Designing a minibinder against a hydrogenase maturation protease

The target is a hydrogenase maturation protease from Actinomycetota: MDKNIVIIGYGNQLRGDDGVGLLVLDELSHTFAGRPDICLIRRQQLDIADTEEISECRAVIFVDAHISEERGDVEINKIDLVEGATFVVTHISLPEELMSATQAIYDSAPPAYVCAVRGYDFAFGTTVTENARKLVAQAARDIVELVENL

The starting minibinder is: QRDINIELPPGIPFVAYRDPNDPSLQFVLVKPEDADEVIRELEEQDIDVDREEIEPFIAPGWLELPISYRGERR

In silico complex, binder last:
């Protein structure tokens, strides 16, 4: 019985490019339509309730926006949890915090990755800029490649 | 709604979080055997636990304690 791969896209769609991770999931929903082993989760914010599915999956991939000019336009990085038996986790707002909570609650955490996509305009509104939209397709392709090598 | 900052004695595992669907709701997960001590520690920090709304978390062996700063839910 194969465990799922979980992909979590999150962000506030009322804040412009902060919704870019959710657009990536829209793209991936078409790409993975024939893959029941790929679980797509959409959130406005990271959610402690997802720790159960994360604890049981083969790998988890987070997709969100970033605003840094010093980072790449699309980056995928593996989360390295600090080796240690006990974590005290407060206020879950980052993927690494959710993974630490998963480890604390279930004594198990799969490999985890963050795909961060550069946003350009975060003003109130539902419009994703053309620059950020161009990165959605690239992010989706990079995530497909990651999934195929897991 | 401001985040509730929690300090507990070393060796007590816990997870604090805000309900993503209702930002006025904040919780701390603790083991049942630690609950009485945690409640006392929180009260010393002016943090009230809504004892009538304590529920088991979906993961076995954890309790979900609803928390608020004193005076915000009195």
């Amino acid at each position: 019985m194969d465990k799922n791969i979980v992909i979590i896209g999150y962000g506030n769609q009322l804040r412009g490019d902060d919704g870019v991770g959710l657009l990536v999931l829209d793209e991936l929903s078409h790409t993975f339509a024939g893959r029941p082993d790929i679980c797509l989760i959409r959130r406005q914010q990271l959610d402690i309730a997802d720790t159960e599915e994360i604890s049981e999956c083969r790998a988890v991939i987070f997709v969100d926006a970033h605003i840094s000019e010093e980072r790449g336009d699309v980056e995928i990085n593996k989360i390295d949890l600090v080796e240690g038996a006990t974590f005290v986790v407060t206020h879950i707002s980052l993927p690494e915090e959710l993974m630490s909570a998963t480890q604390a609650i279930y004594d198990s955490a799969p490999p985890a990755y963050v795909c961060a996509v550069r946003g350009y305009d975060f003003a109130f509104g539902t419009t994703v800029t053309e620059n950020a939209r161009k990165l959605v397709a690239q992010a989706a392709r990079d995530i497909v490649e990651l999934v195929e090598n897991l | 709604q401001r985040d509730i900052n929690i300090e507990l004695p070393p060796g007590i595992p816990f997870v604090a979080y805000r309900d993503p669907n209702d930002p006025s709701l904040q919780f701390v997960l603790v083991k049942p055997e630690d609950a009485d001590e945690v409640i006392r520690e929180l009260e010393e920090q002016d943090i009230d636990v809504d004892r009538e709304e304590i529920e088991p978390f979906i993961a076995p062996g954890w309790l979900e304690l609803p928390i608020s700063y004193r005076g915000e839910r009195r």

All structures and binding effects here are computed, not measured, so they may be mistaken.

What does proline in place of the binder's Ala16 do? It is predicted to weaken binding. Ala16, in the first strand, brushes target residues Val89 through Ile92. Proline sits more firmly against Val89 and Thr90, but the binder's Val15 loses contact with target Ala101. Proline has no backbone NH to donate and fits poorly in most strands, which probably outweighs the added packing.

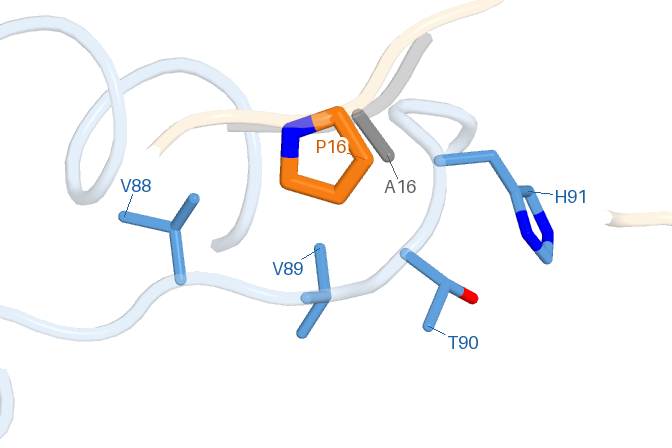
Proline (orange) in place of binder Ala16 (gray), with target Val88, Val89, Thr90 and His91 (blue). Dashes in these pictures mark polar contacts in a single prediction; only those that persist from model to model count as bonds in the text.

How does glutamine in place of the binder's Ile58 fare? This replacement is predicted to stabilize the complex. The isoleucine, in a loop, only grazes target Ala49, Glu52 and Tyr106, whereas glutamine forms a hydrogen bond to the backbone of Ala49. An amide seems to suit this spot because it can engage a polar group that a hydrocarbon cannot. This mutant becomes the parent sequence, the design on which replacements are made and against which they are judged.

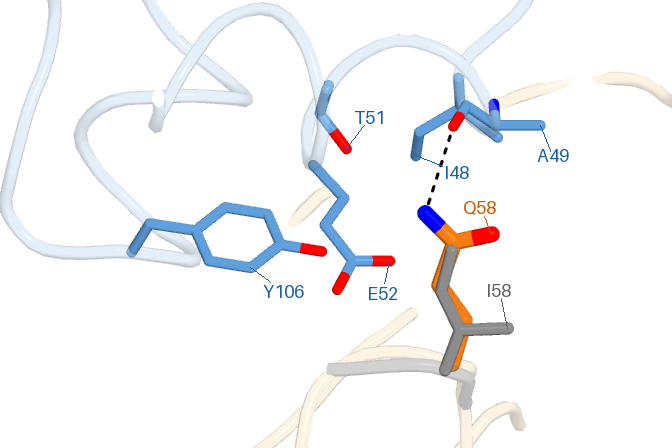
Glutamine in place of binder Ile58, with target Ala49, Glu52 and Tyr106.

Next door in the binder, what about valine in place of Ala59? It is expected to hurt badly, and alanine stays. Both residues rest against target Tyr106, so the contacts do not explain the loss. Possibly the branched side chain is too bulky here or strains the loop.

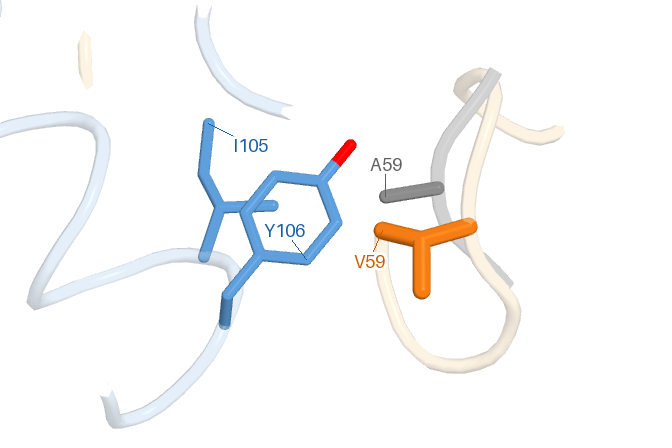
Valine in place of binder Ala59, with target Ile105 and Tyr106.

Does valine in place of the binder's Pro20 make a difference? Predicted binding stays about the same, so the parent sequence keeps proline. This loop residue lies against target Asp47. Valine preserves that contact, touches target Gln45 and hydrogen-bonds to it through its own backbone. Elsewhere, packing is rearranged along target Phe87, Val88 and Thr90, and the backbone hydrogen bond between binder Ala16 and target Val89 disappears. The gains and losses may simply cancel.

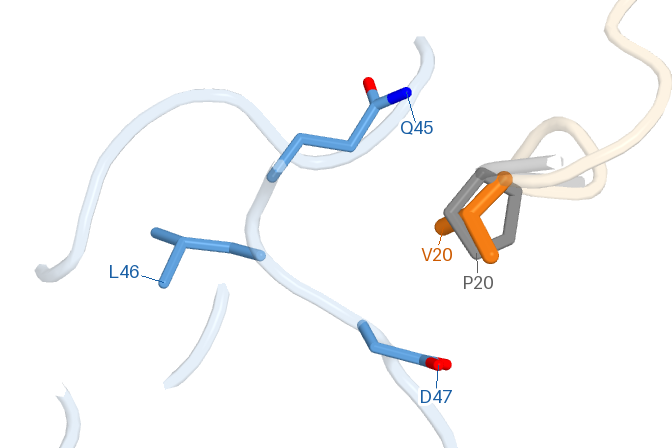
Valine in place of binder Pro20, with target Gln45, Leu46 and Asp47.

What happens with alanine in place of the binder's Gln58? The mutant is predicted to destabilize the complex severely. Alanine loses the hydrogen bond to target Ala49 and merely skims target Glu52. Binder Pro20 and Leu29 also come away from target Asp47 and Ile105, respectively. Since both isoleucine and alanine fall short of glutamine, its combination of reach and a polar tip probably matters, and it is retained.

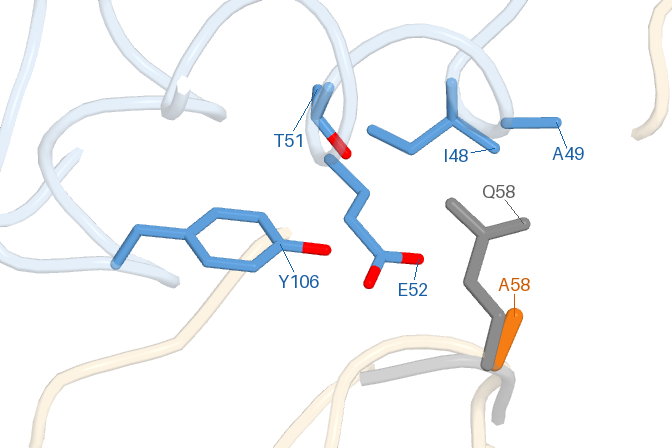
Alanine in place of binder Gln58, with target Ala49, Glu52 and Tyr106.

How does the binder respond to tyrosine in place of its Trp62? The replacement is expected to hurt. The loop tryptophan lies against target Ile105 and hydrogen-bonds to its backbone. Tyrosine still touches Ile105 but bonds to the backbone of target Ala104 instead. New contacts, from binder Phe14 to target Phe87 and from binder Leu29 to target Ile48, do not compensate. The larger indole ring may be better shaped to cover Ile105 while donating a hydrogen bond.

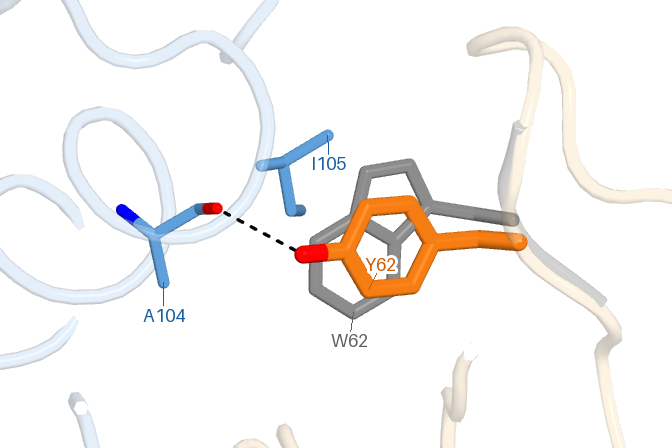
Tyrosine in place of binder Trp62, with target Ala104 and Ile105.

And methionine in place of the binder's Phe57? This is predicted to weaken binding greatly. From its loop, phenylalanine spans target Ile48 and Ile105. With methionine, the model cannot settle on a reliable bound arrangement, so the new contacts are unknown. A broad, rigid ring plausibly fits between those isoleucines in a way that a flexible chain cannot, even a hydrophobic one.

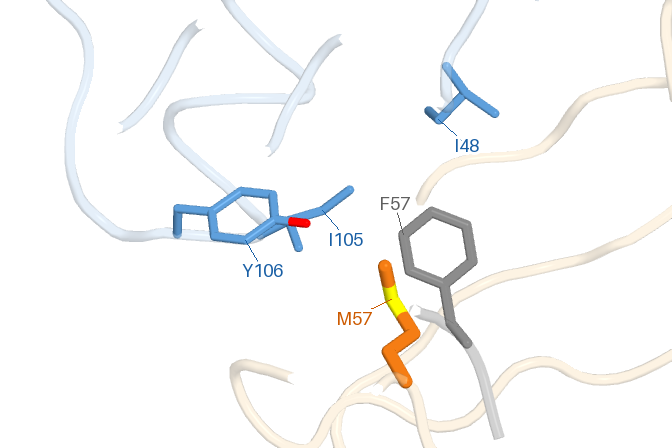
Methionine in place of binder Phe57, with target Ile48, Ile105 and Tyr106.

In the binder's first strand, what follows from alanine in place of Val15? The complex is predicted to be less stable. Valine nestles among target Val89, Ala101 and Ile105, while alanine gives up those partners and touches target Phe87. A lone methyl group likely leaves this hydrophobic patch underfilled.

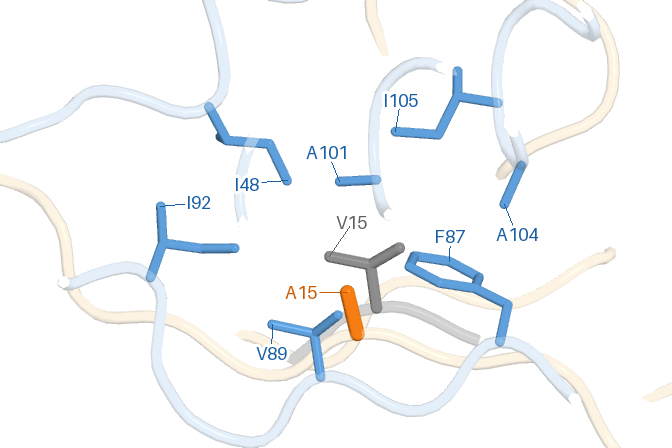
Alanine in place of binder Val15, with target Phe87, Val89, Ala101 and Ile105.

What is the effect of tyrosine in place of the binder's Ile4? It is expected neither to help nor to hurt, and is not carried forward. The loop isoleucine only just reaches target Thr90, and tyrosine makes fuller contact with it. Closer packing at this spot apparently adds little.

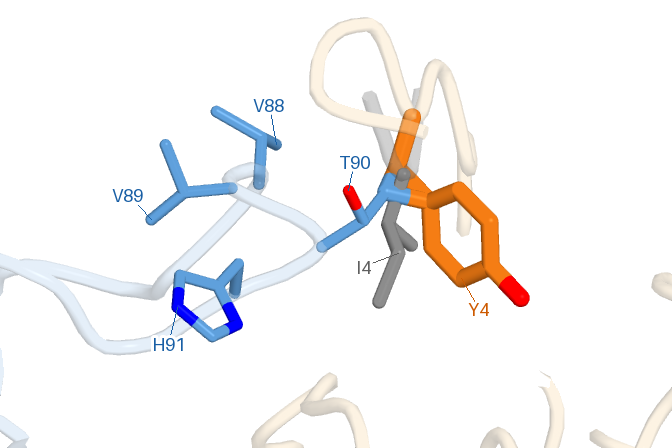
Tyrosine in place of binder Ile4, with target Val89, Thr90 and His91.

How does a mutant with valine in place of the binder's Tyr17 compare? It is predicted to bind far more weakly. Tyrosine extends from the first strand to target Ile48 and Ile92, but valine reaches only Ile48. The binder shifts on the target, its Ala16 loses the backbone hydrogen bond to target Val89, and its Leu29 leaves target Ile105. The long aromatic side chain appears to help seat the whole binder.

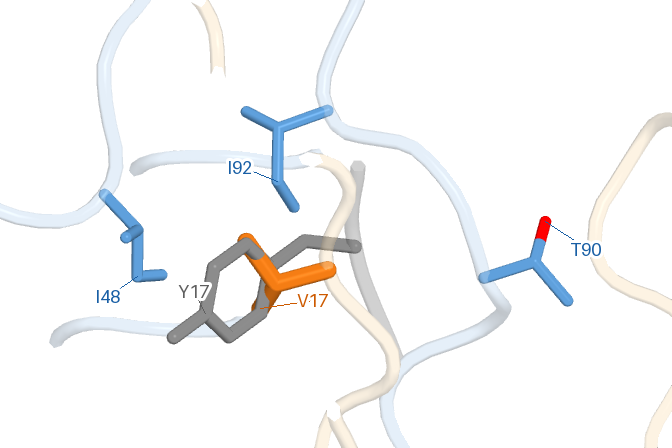
Valine in place of binder Tyr17, with target Ile48, Thr90 and Ile92.

Near the binder's amino terminus, what does glutamine in place of Arg2 change? Predicted stability is essentially unaltered, and arginine remains. Either side chain makes only glancing contact with target His91, which suggests that the positive charge contributes little.

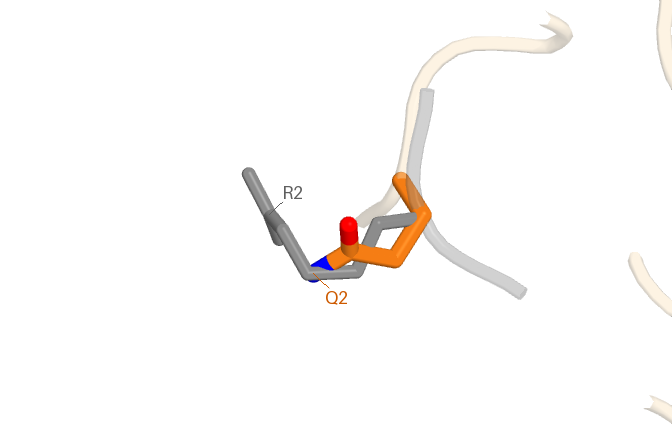
Glutamine in place of binder Arg2, with no target residue close enough to show.

Does glutamate in place of the binder's Asn5 matter? It is predicted to strengthen binding, and the mutant becomes the parent sequence, now carrying both Glu5 and Gln58. Neither asparagine nor glutamate holds a lasting contact with the target from this loop. Binder Leu29 does gain packing against target Ile48, so the effect may be indirect, but the contacts give no clear cause.

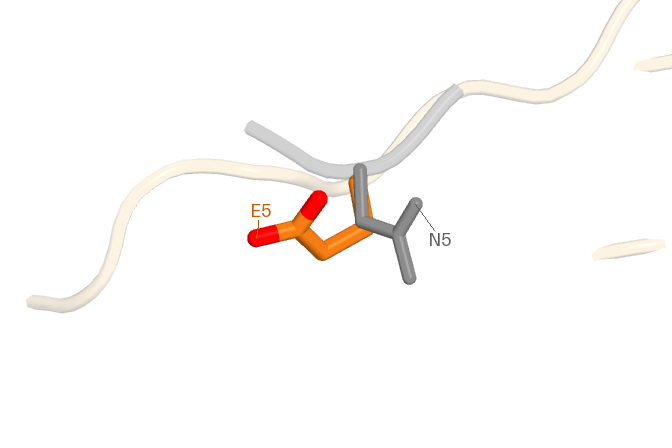
Glutamate in place of binder Asn5, with no target residue near enough to draw.

What about leucine in place of Glu41, in the binder's first helix? No real change in binding is expected, and the parent sequence stands. Neither residue steadily engages the target. The contact between binder Leu29 and target Ile48 is lost at no evident cost, a reason to doubt that it alone explains the benefit of Glu5.

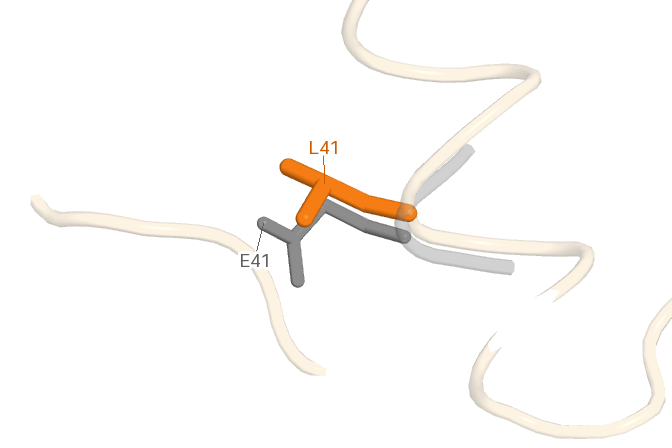
Leucine in place of binder Glu41, with no target residue in range.

How does arginine in place of the binder's Pro20 turn out? This replacement is predicted to destabilize the complex. Arginine keeps the packing against target Asp47 and adds a salt bridge to it, but also brings its positive charge close to target Arg43. Because uncharged valine is tolerated here, repulsion is a likelier cause than the loss of proline's rigidity. A salt bridge has to be weighed together with the charges around it.

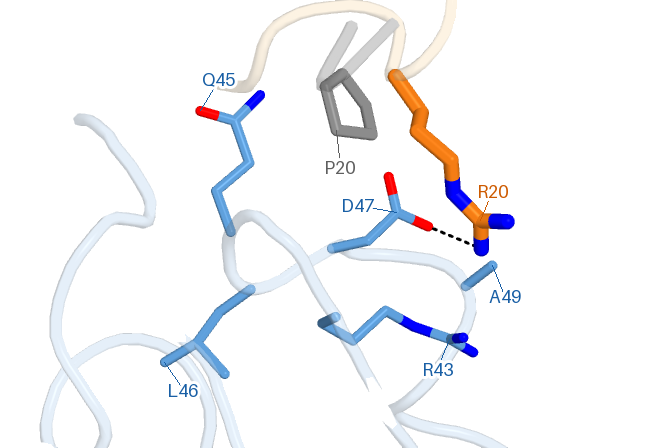
Arginine in place of binder Pro20, with target Arg43, Gln45 and Asp47.

What comes of glutamate in place of the binder's Asp34? It is predicted to leave binding much as it is, and is not kept. This position in the first helix has no persistent target contact in either form, and the replacement preserves the charge while adding just a methylene group.

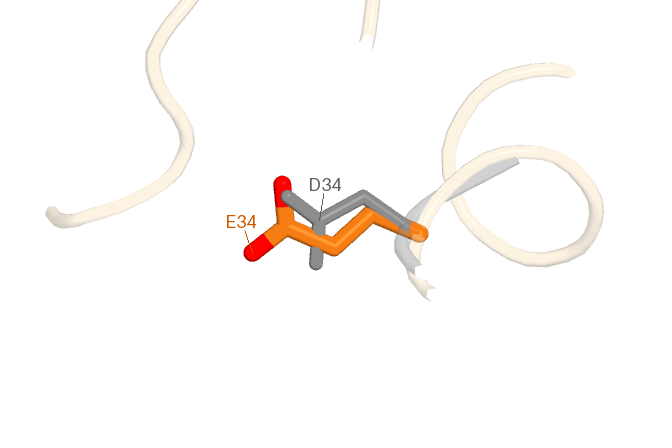
Glutamate in place of binder Asp34, with no target residue close enough to appear.

In the binder's fourth strand, what does phenylalanine in place of Tyr69 do? It is expected to hurt a great deal. Neither ring makes steady contact with the target. Binder Leu29 parts from target Ile48, but that also happens harmlessly in the Leu41 mutant, so the contacts leave this result unexplained. One possibility is that the tyrosine hydroxyl supports the binder's own fold.

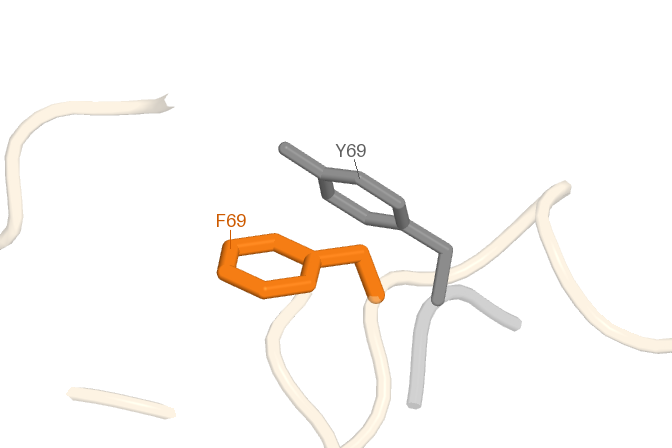
Phenylalanine in place of binder Tyr69, with no target residue near enough to show.

How does phenylalanine in place of the binder's Val15 fare? The mutant is predicted to weaken binding sharply. The ring keeps target Ala101 but trades Val89 and Ile105 for Phe87 and Ala104. Binder Tyr17 also loses target Ile92, binder Leu29 loses target Ile48, and binder Trp62 loses its hydrogen bond to target Ile105. With alanine apparently too small and phenylalanine probably large enough to displace its neighbors, valine looks like the closest fit of the three.

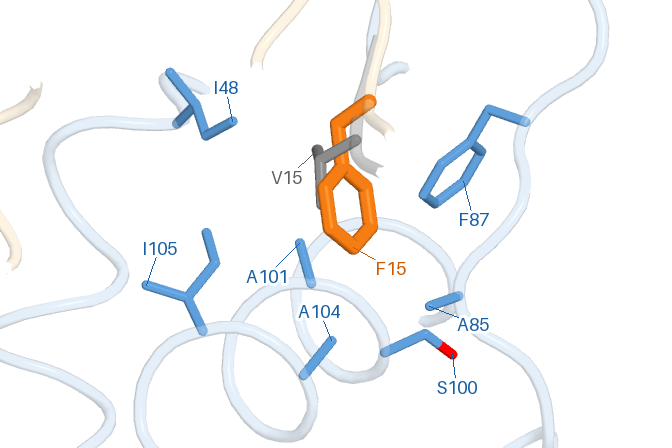
Phenylalanine in place of binder Val15, with target Phe87, Ala101, Ala104 and Ile105.

The best design has glutamate in place of Asn5 and glutamine in place of Ile58. It is predicted to bind far better than the starting minibinder, with a confidently modelled interface. Its sequence is: QRDIEIELPPGIPFVAYRDPNDPSLQFVLVKPEDADEVIRELEEQDIDVDREEIEPFQAPGWLELPISYRGERR

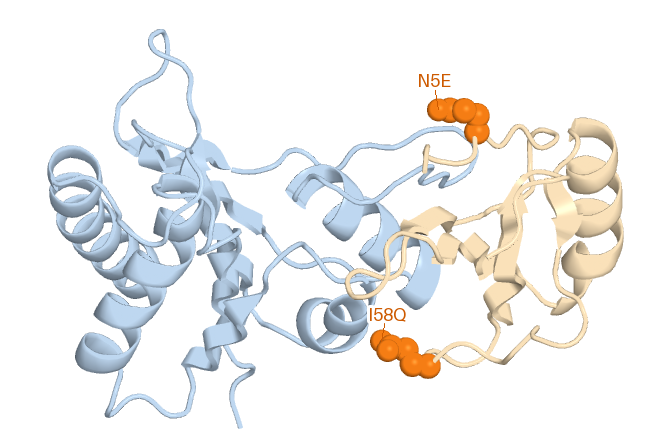
The final complex, with the target in pale blue, the binder in pale orange, and binder Glu5 and Gln58 as orange spheres.

For this target, the predictions favor a binder that pairs backbone to backbone with the stretch from Phe87 to His91, as binder Phe14 and Ala16 do, and that covers the hydrophobic surface around target Ile48 and Ile105. On the binder, that means a medium, branched side chain at Val15 and large aromatics at Tyr17, Phe57 and Trp62, with Leu29 packing alongside. They also favor a small residue at binder position 59 and well-placed polar groups: Trp62 bonds to the backbone of target Ile105, and Gln58 to the backbone of target Ala49 and, in the final model, to target Tyr106. Binder Glu5 and Tyr69 are preferred too, although neither steadily touches the target.

The predictions argue against proline at binder position 16, a much smaller or larger residue at 15, valine at 59, trimming the interface aromatics or Gln58, and arginine at 20, where reaching target Asp47 also means approaching target Arg43.